The target is a putative homing endonuclease from a viral metagenome.

Target sequence: MQRLNWVGQSWLRTKYDRNEIRVFTDYCEMDLYDRYGDVRATTFFDVTDIDKVRGIKWSVGADGCPVGVLKGKHTFLYRYLMDAPTALQVDHINGNVLDNRRGNLRLATHAQQRHNVSVVASNTGVKGVSYNRRDKSYIATVWCDHIRHSKVFSSLSEAEYWVRSKREELHGEFTNHGSIS

Starting minibinder: MSAREQAEELLRQLEKYAEENGEDEEPASELKIKAYQFLASQGIPGIKIPITAKELIAKFKELLAQ

Backbone model:
Amino acid sequence: MQRLNWVGQSWLRTKYDRNEIRVFTDYCEMDLYDRYGDVRATTFFDVTDIDKVRGIKWSVGADGCPVGVLKGKHTFLYRYLMDAPTALQVDHINGNVLDNRRGNLRLATHAQQRHNVSVVASNTGVKGVSYNRRDKSYIATVWCDHIRHSKVFSSLSEAEYWVRSKREELHGEFTNHGSIS
Amino acid sequence: MSAREQAEELLRQLEKYAEENGEDEEPASELKIKAYQFLASQGIPGIKIPITAKELIAKFKELLAQ
């Protein structure tokens, strides 16, 4: 991903600037900024959650999770979306803390969450899928025997489907789809 | 209802909203979400929000002029 430094000024943010949100057919993207105003991460959530999400200014926490302030207290985006009770954790089914679509969130006991602790390292949060902001496209990549297999998509869900299917094609029944790396 | 008819109905609702509340205002929640999702389905995804009623009306008029 190509990014401008802070001297470009077109990306400078203050603590009062609202998060940029982009709307797609079935999901939204929301940019999260560092203290210099550069986009550090992009998170995903359901279109129907727009008004709930926009009620708070969101930033990226030290662990890469979306964090906001609600009634003077820090809260994680996924806890806010699920109205999570204090006693329960929110588990990201695909392991990506930036994928906050409700279909990827479930309430879990502390013990249940421990076995699903991997973080899928990418700017989309889907293993093998990255978003190219310049080209406005998703790049799906699978490595097999030092050979890179890749394809470009306009949607995250198509890219994710391709990556999972391609892994099954290339690696067979012992495929790891990114829930634990 | 055809895509053109849906666009025309949403345009009417957006124009009514702008007349009643001001064209520089963002539309009410249900209306704006319907508008965003419709535009995305018609090949205009990734609309940045917030967006004013005036801007949405312009996008719908452009779509209908095709």

Every structure and every effect on binding described here comes from computation, not experiment.

## Round 1: I49F

Binder loop residue I49 hydrogen-bonds backbone to backbone with target I21 and nestles against target I21, V23 and I50. With I49F in place, the binder is predicted to bind worse. The model cannot place it reliably, perhaps because this hydrophobic patch suits isoleucine's shape better than a rigid ring. The start remains the running best.

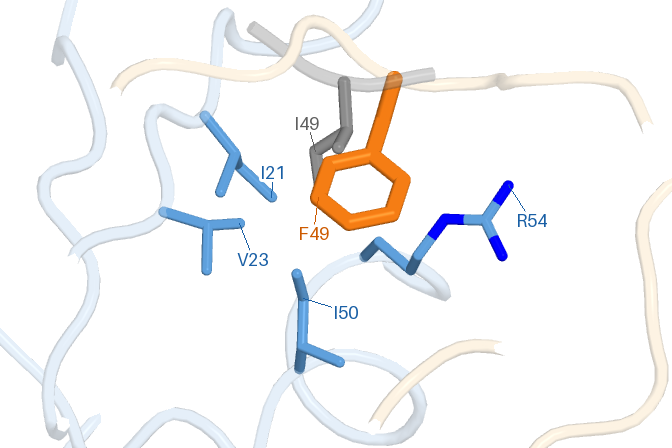
I49F beside target I21, V23, I50 and R54, with the old side chain gray, the new one orange and target residues blue. Only one of the repeated predictions is pictured each time, with dashes for its possible hydrogen bonds; only those that persist from model to model count as bonds in the text.

## Round 2: Y36W

Y36, in the binder's second helix, rests on target V23 and I50. Y36W presumably makes the binder inferior to the running best and is dropped. No dependable binding geometry emerges; the larger indole may not fit where tyrosine does.

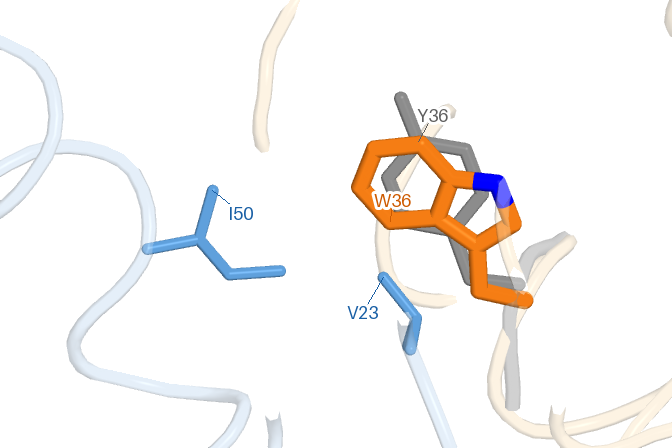
Y36W, laid onto the earlier pose, with target V23 and I50.

## Round 3: S29R

In the same helix, S29 hydrogen-bonds to target D51. S29R is predicted to be roughly affinity-neutral. Arginine bonds to the backbone of target T48 instead, apparently trading one polar contact for another, and serine stays.

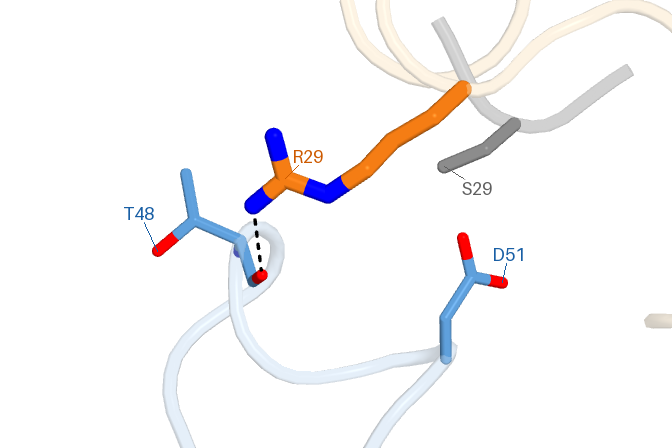
S29R with target T48 and D51.

## Round 4: Q42E and I47L

Binder loop residue Q42 makes no consistent target contact, while strand residue I47 pairs its backbone with target V23. Swapping in Q42E and I47L is expected to give a stronger binder, the new running best. L47 keeps the pairing and E42 stays off the target, so the contacts neither explain the gain nor single out a mutation.

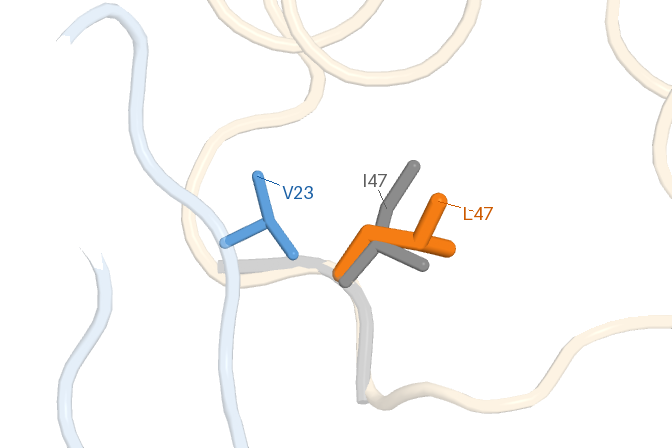
I47L with target V23.

## Round 5: E42Q and G46K

E42Q undoes a mutation away from the target, while G46K replaces a binder strand glycine whose backbone bonds to target V23. Predicted affinity worsens sharply, and neither is kept. The binding mode becomes uncertain. Lysine may crowd the paired strands, though its effect cannot be separated from the reversion.

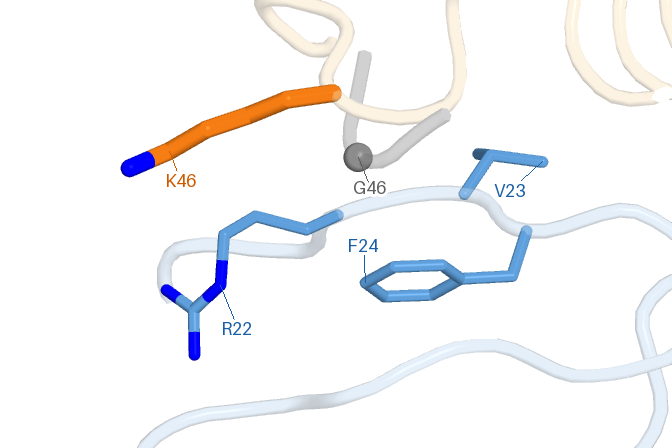
G46K, laid onto the earlier pose, with target R22, V23 and F24.

## Round 6: A40V and I49A

The binder's helical A40 lies against target F24 and T25, and I49 covers target I21, V23 and I50. With A40V and I49A, the modelled binder engages the target far worse than the running best, and both are discarded. No reliable complex results. Alanine probably leaves the hydrophobic patch underfilled, and valine may add crowding.

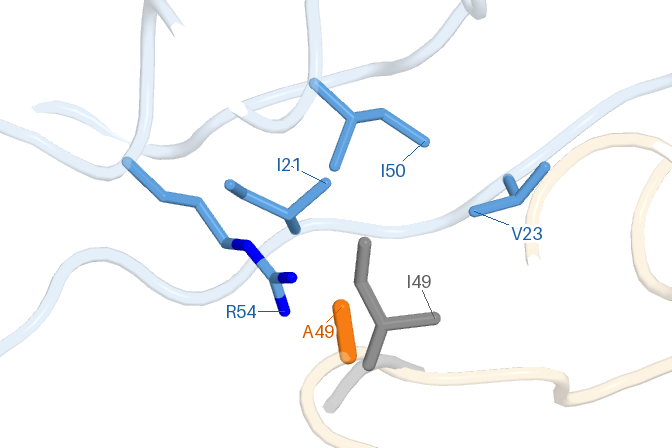
I49A, laid onto the earlier pose, with target I21, V23, I50 and R54.

## Round 7: I44H

I44, in the loop before the binder's strand, has no lasting target contact. With I44H, the binder is predicted to bind better and becomes the running best. Histidine only grazes target V23, but binder S41 now meets target T25, so the benefit may come from a subtle repositioning.

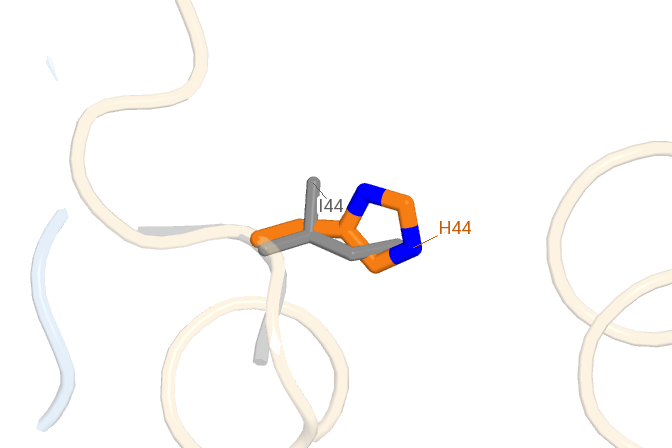
I44H, with the old binder laid onto the new pose and no target residue close enough to draw.

## Round 8: I51L

Binder loop residue I51 also makes no regular contact with the target. I51L presumably makes the binder superior to the running best and is carried forward. Leucine stays off the target too, leaving the gain unexplained by contacts.

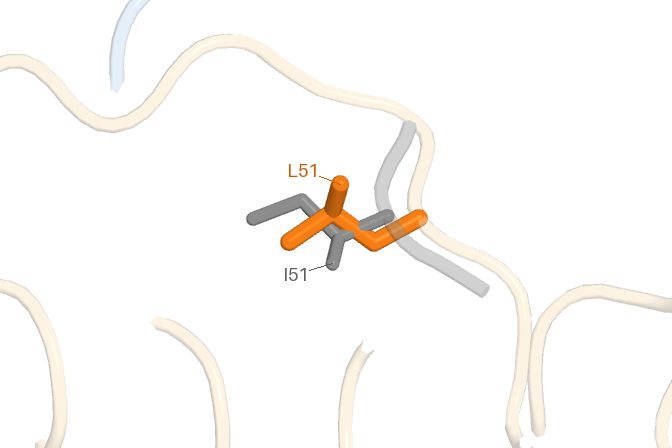
I51L, with no target residue close enough to draw.

## Round 9: S41P and G46N

The binder's helical S41 touches target T25, and G46 pairs with target V23. Together, S41P and G46N are predicted to be strongly affinity-reducing and are rejected. The model finds no convincing placement. Proline could distort the helix, asparagine could disturb the strand, or both.

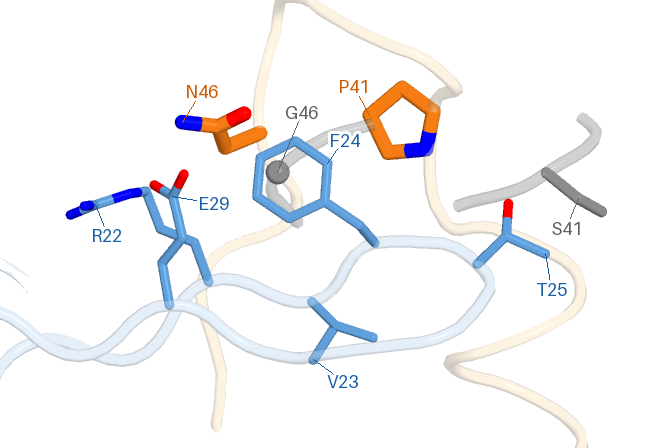
G46N and S41P, laid onto the earlier pose, with target R22, V23, F24, T25 and E29.

## Round 10: K32L and S41A

K32, in the binder's second helix, forms a salt bridge with target D51 near the like-charged target R54; binder S41 leans on target T25. Swapping in K32L and S41A is expected to leave a much weaker binder, so both are dropped. L32 merely brushes target R54, and A41 scarcely reaches target T25. Losing the salt bridge plausibly outweighs any relief from repulsion, though A41 may share the blame.

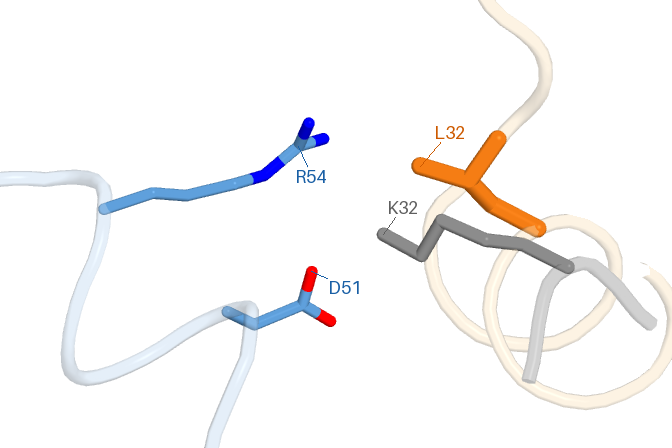
K32L with target D51 and R54.

## Round 11: Y36F and G46D

Binder Y36 now sits against target V23, the residue G46 pairs with. With Y36F and G46D, computed affinity falls steeply, and the running best stands. The binder's position is unresolved. The lost hydroxyl could matter, as could a charged side chain at the strand junction.

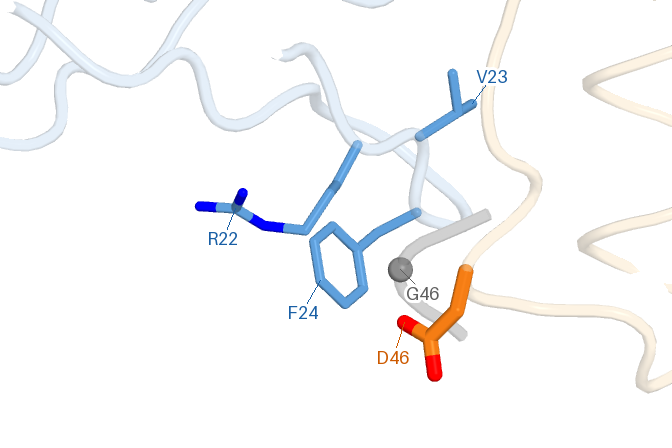
G46D with target R22, V23 and F24.

## Round 12: G46I

G46I alone changes the binder glycine bonded to target V23. The target is predicted to be engaged worse than by the running best, so glycine stays. I46 keeps the backbone bond and adds side-chain contact with target V23, but binder L47 and A40 lose their contacts with that residue. Binder Y36 gains target I50, and binder S41 exchanges packing for a backbone hydrogen bond at target T25. Added bulk seems to shift the binder and loosen the strand pairing.

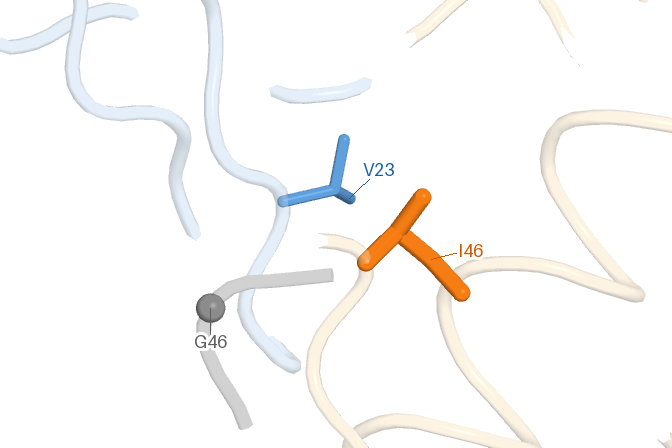
G46I with target V23, the old binder laid onto the new pose.

## Round 13: A28P and K59M

Neither binder A28, in the loop before the second helix, nor K59, in the third helix, consistently touches the target. With A28P and K59M, the binder is predicted to bind better, making it the running best. Both positions remain off the target, yet binder Y36 regains target I50 and binder P50 meets target R54. Proline may stiffen the loop, or methionine may improve internal packing.

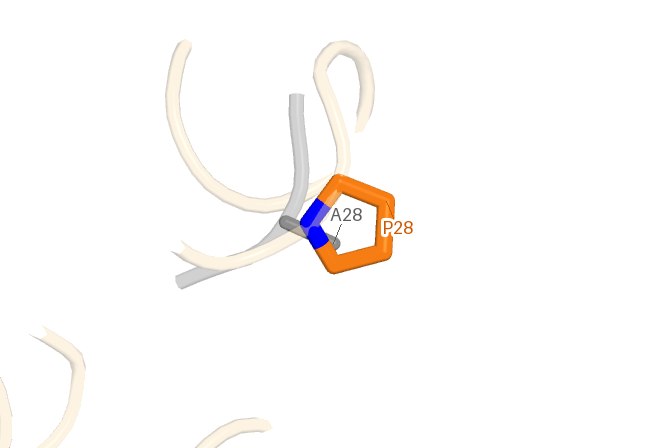
A28P, with no target residue close enough to draw.

## Round 14: A40V and G46P

Binder A40 now contacts target V23 and F24, while G46 still pairs with target V23. A40V with G46P presumably leaves the binder inferior to the running best, and neither is retained. V40 touches target F24 and T25. P46 rests on target F24 but loses the backbone bond, plausibly because proline has no amide hydrogen. Binder S41 and P45 also lose their target contacts.

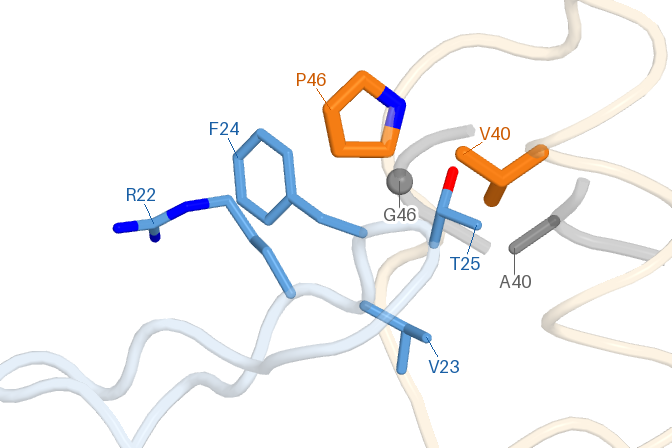
A40V and G46P with target R22, V23, F24 and T25.

## Round 15: P50S

Binder loop residue P50 lies against target R54. P50S is predicted to be strongly affinity-reducing and is set aside. No trustworthy arrangement emerges. Proline may both supply a contact and hold neighboring binder I49 in position.

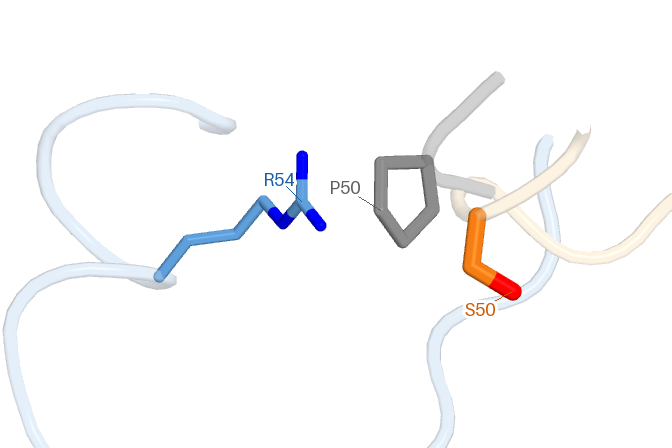
P50S with target R54.

## What the target wants

The best design, from round 13, carries A28P, Q42E, I44H, I47L, I51L and K59M. It is predicted to bind far better than the start, with a confidently modelled interface.

Final minibinder: MSAREQAEELLRQLEKYAEENGEDEEPPSELKIKAYQFLASEGHPGLKIPLTAKELIAMFKELLAQ

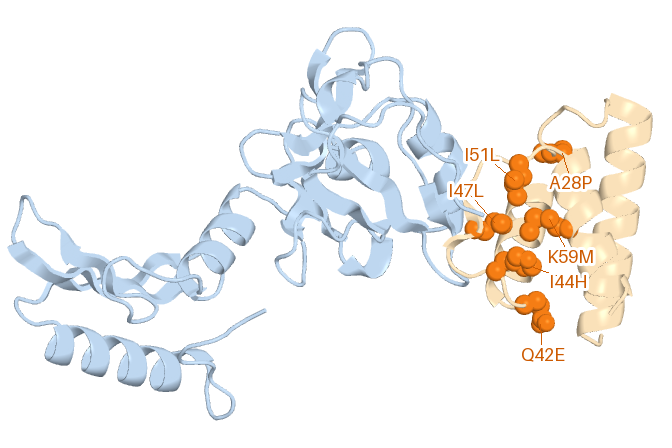
The final complex, with the target pale blue, the binder pale orange and side chains that differ from the start as orange spheres.

The predictions favor backbone pairing of binder G46, L47 and I49 with target V23 and I21. They favor isoleucine at binder 49 and tyrosine at 36 over target V23 and I50, proline at 50 against target R54, and probably small residues at 40 and 41 beside target F24 and T25.

Around this core, binder K32, E26 and K48 form salt bridges with target D51, R54 and E20 respectively, although only K32 is tested, and not alone. Binder position 29 accepts either serine or arginine.

The predictions argue against larger rings at binder 36 or 49, serine at 50, and replacing G46, whose every substitution appears in a poorer design. The modelled gains come from keeping the core and adjusting side chains that make little or no target contact.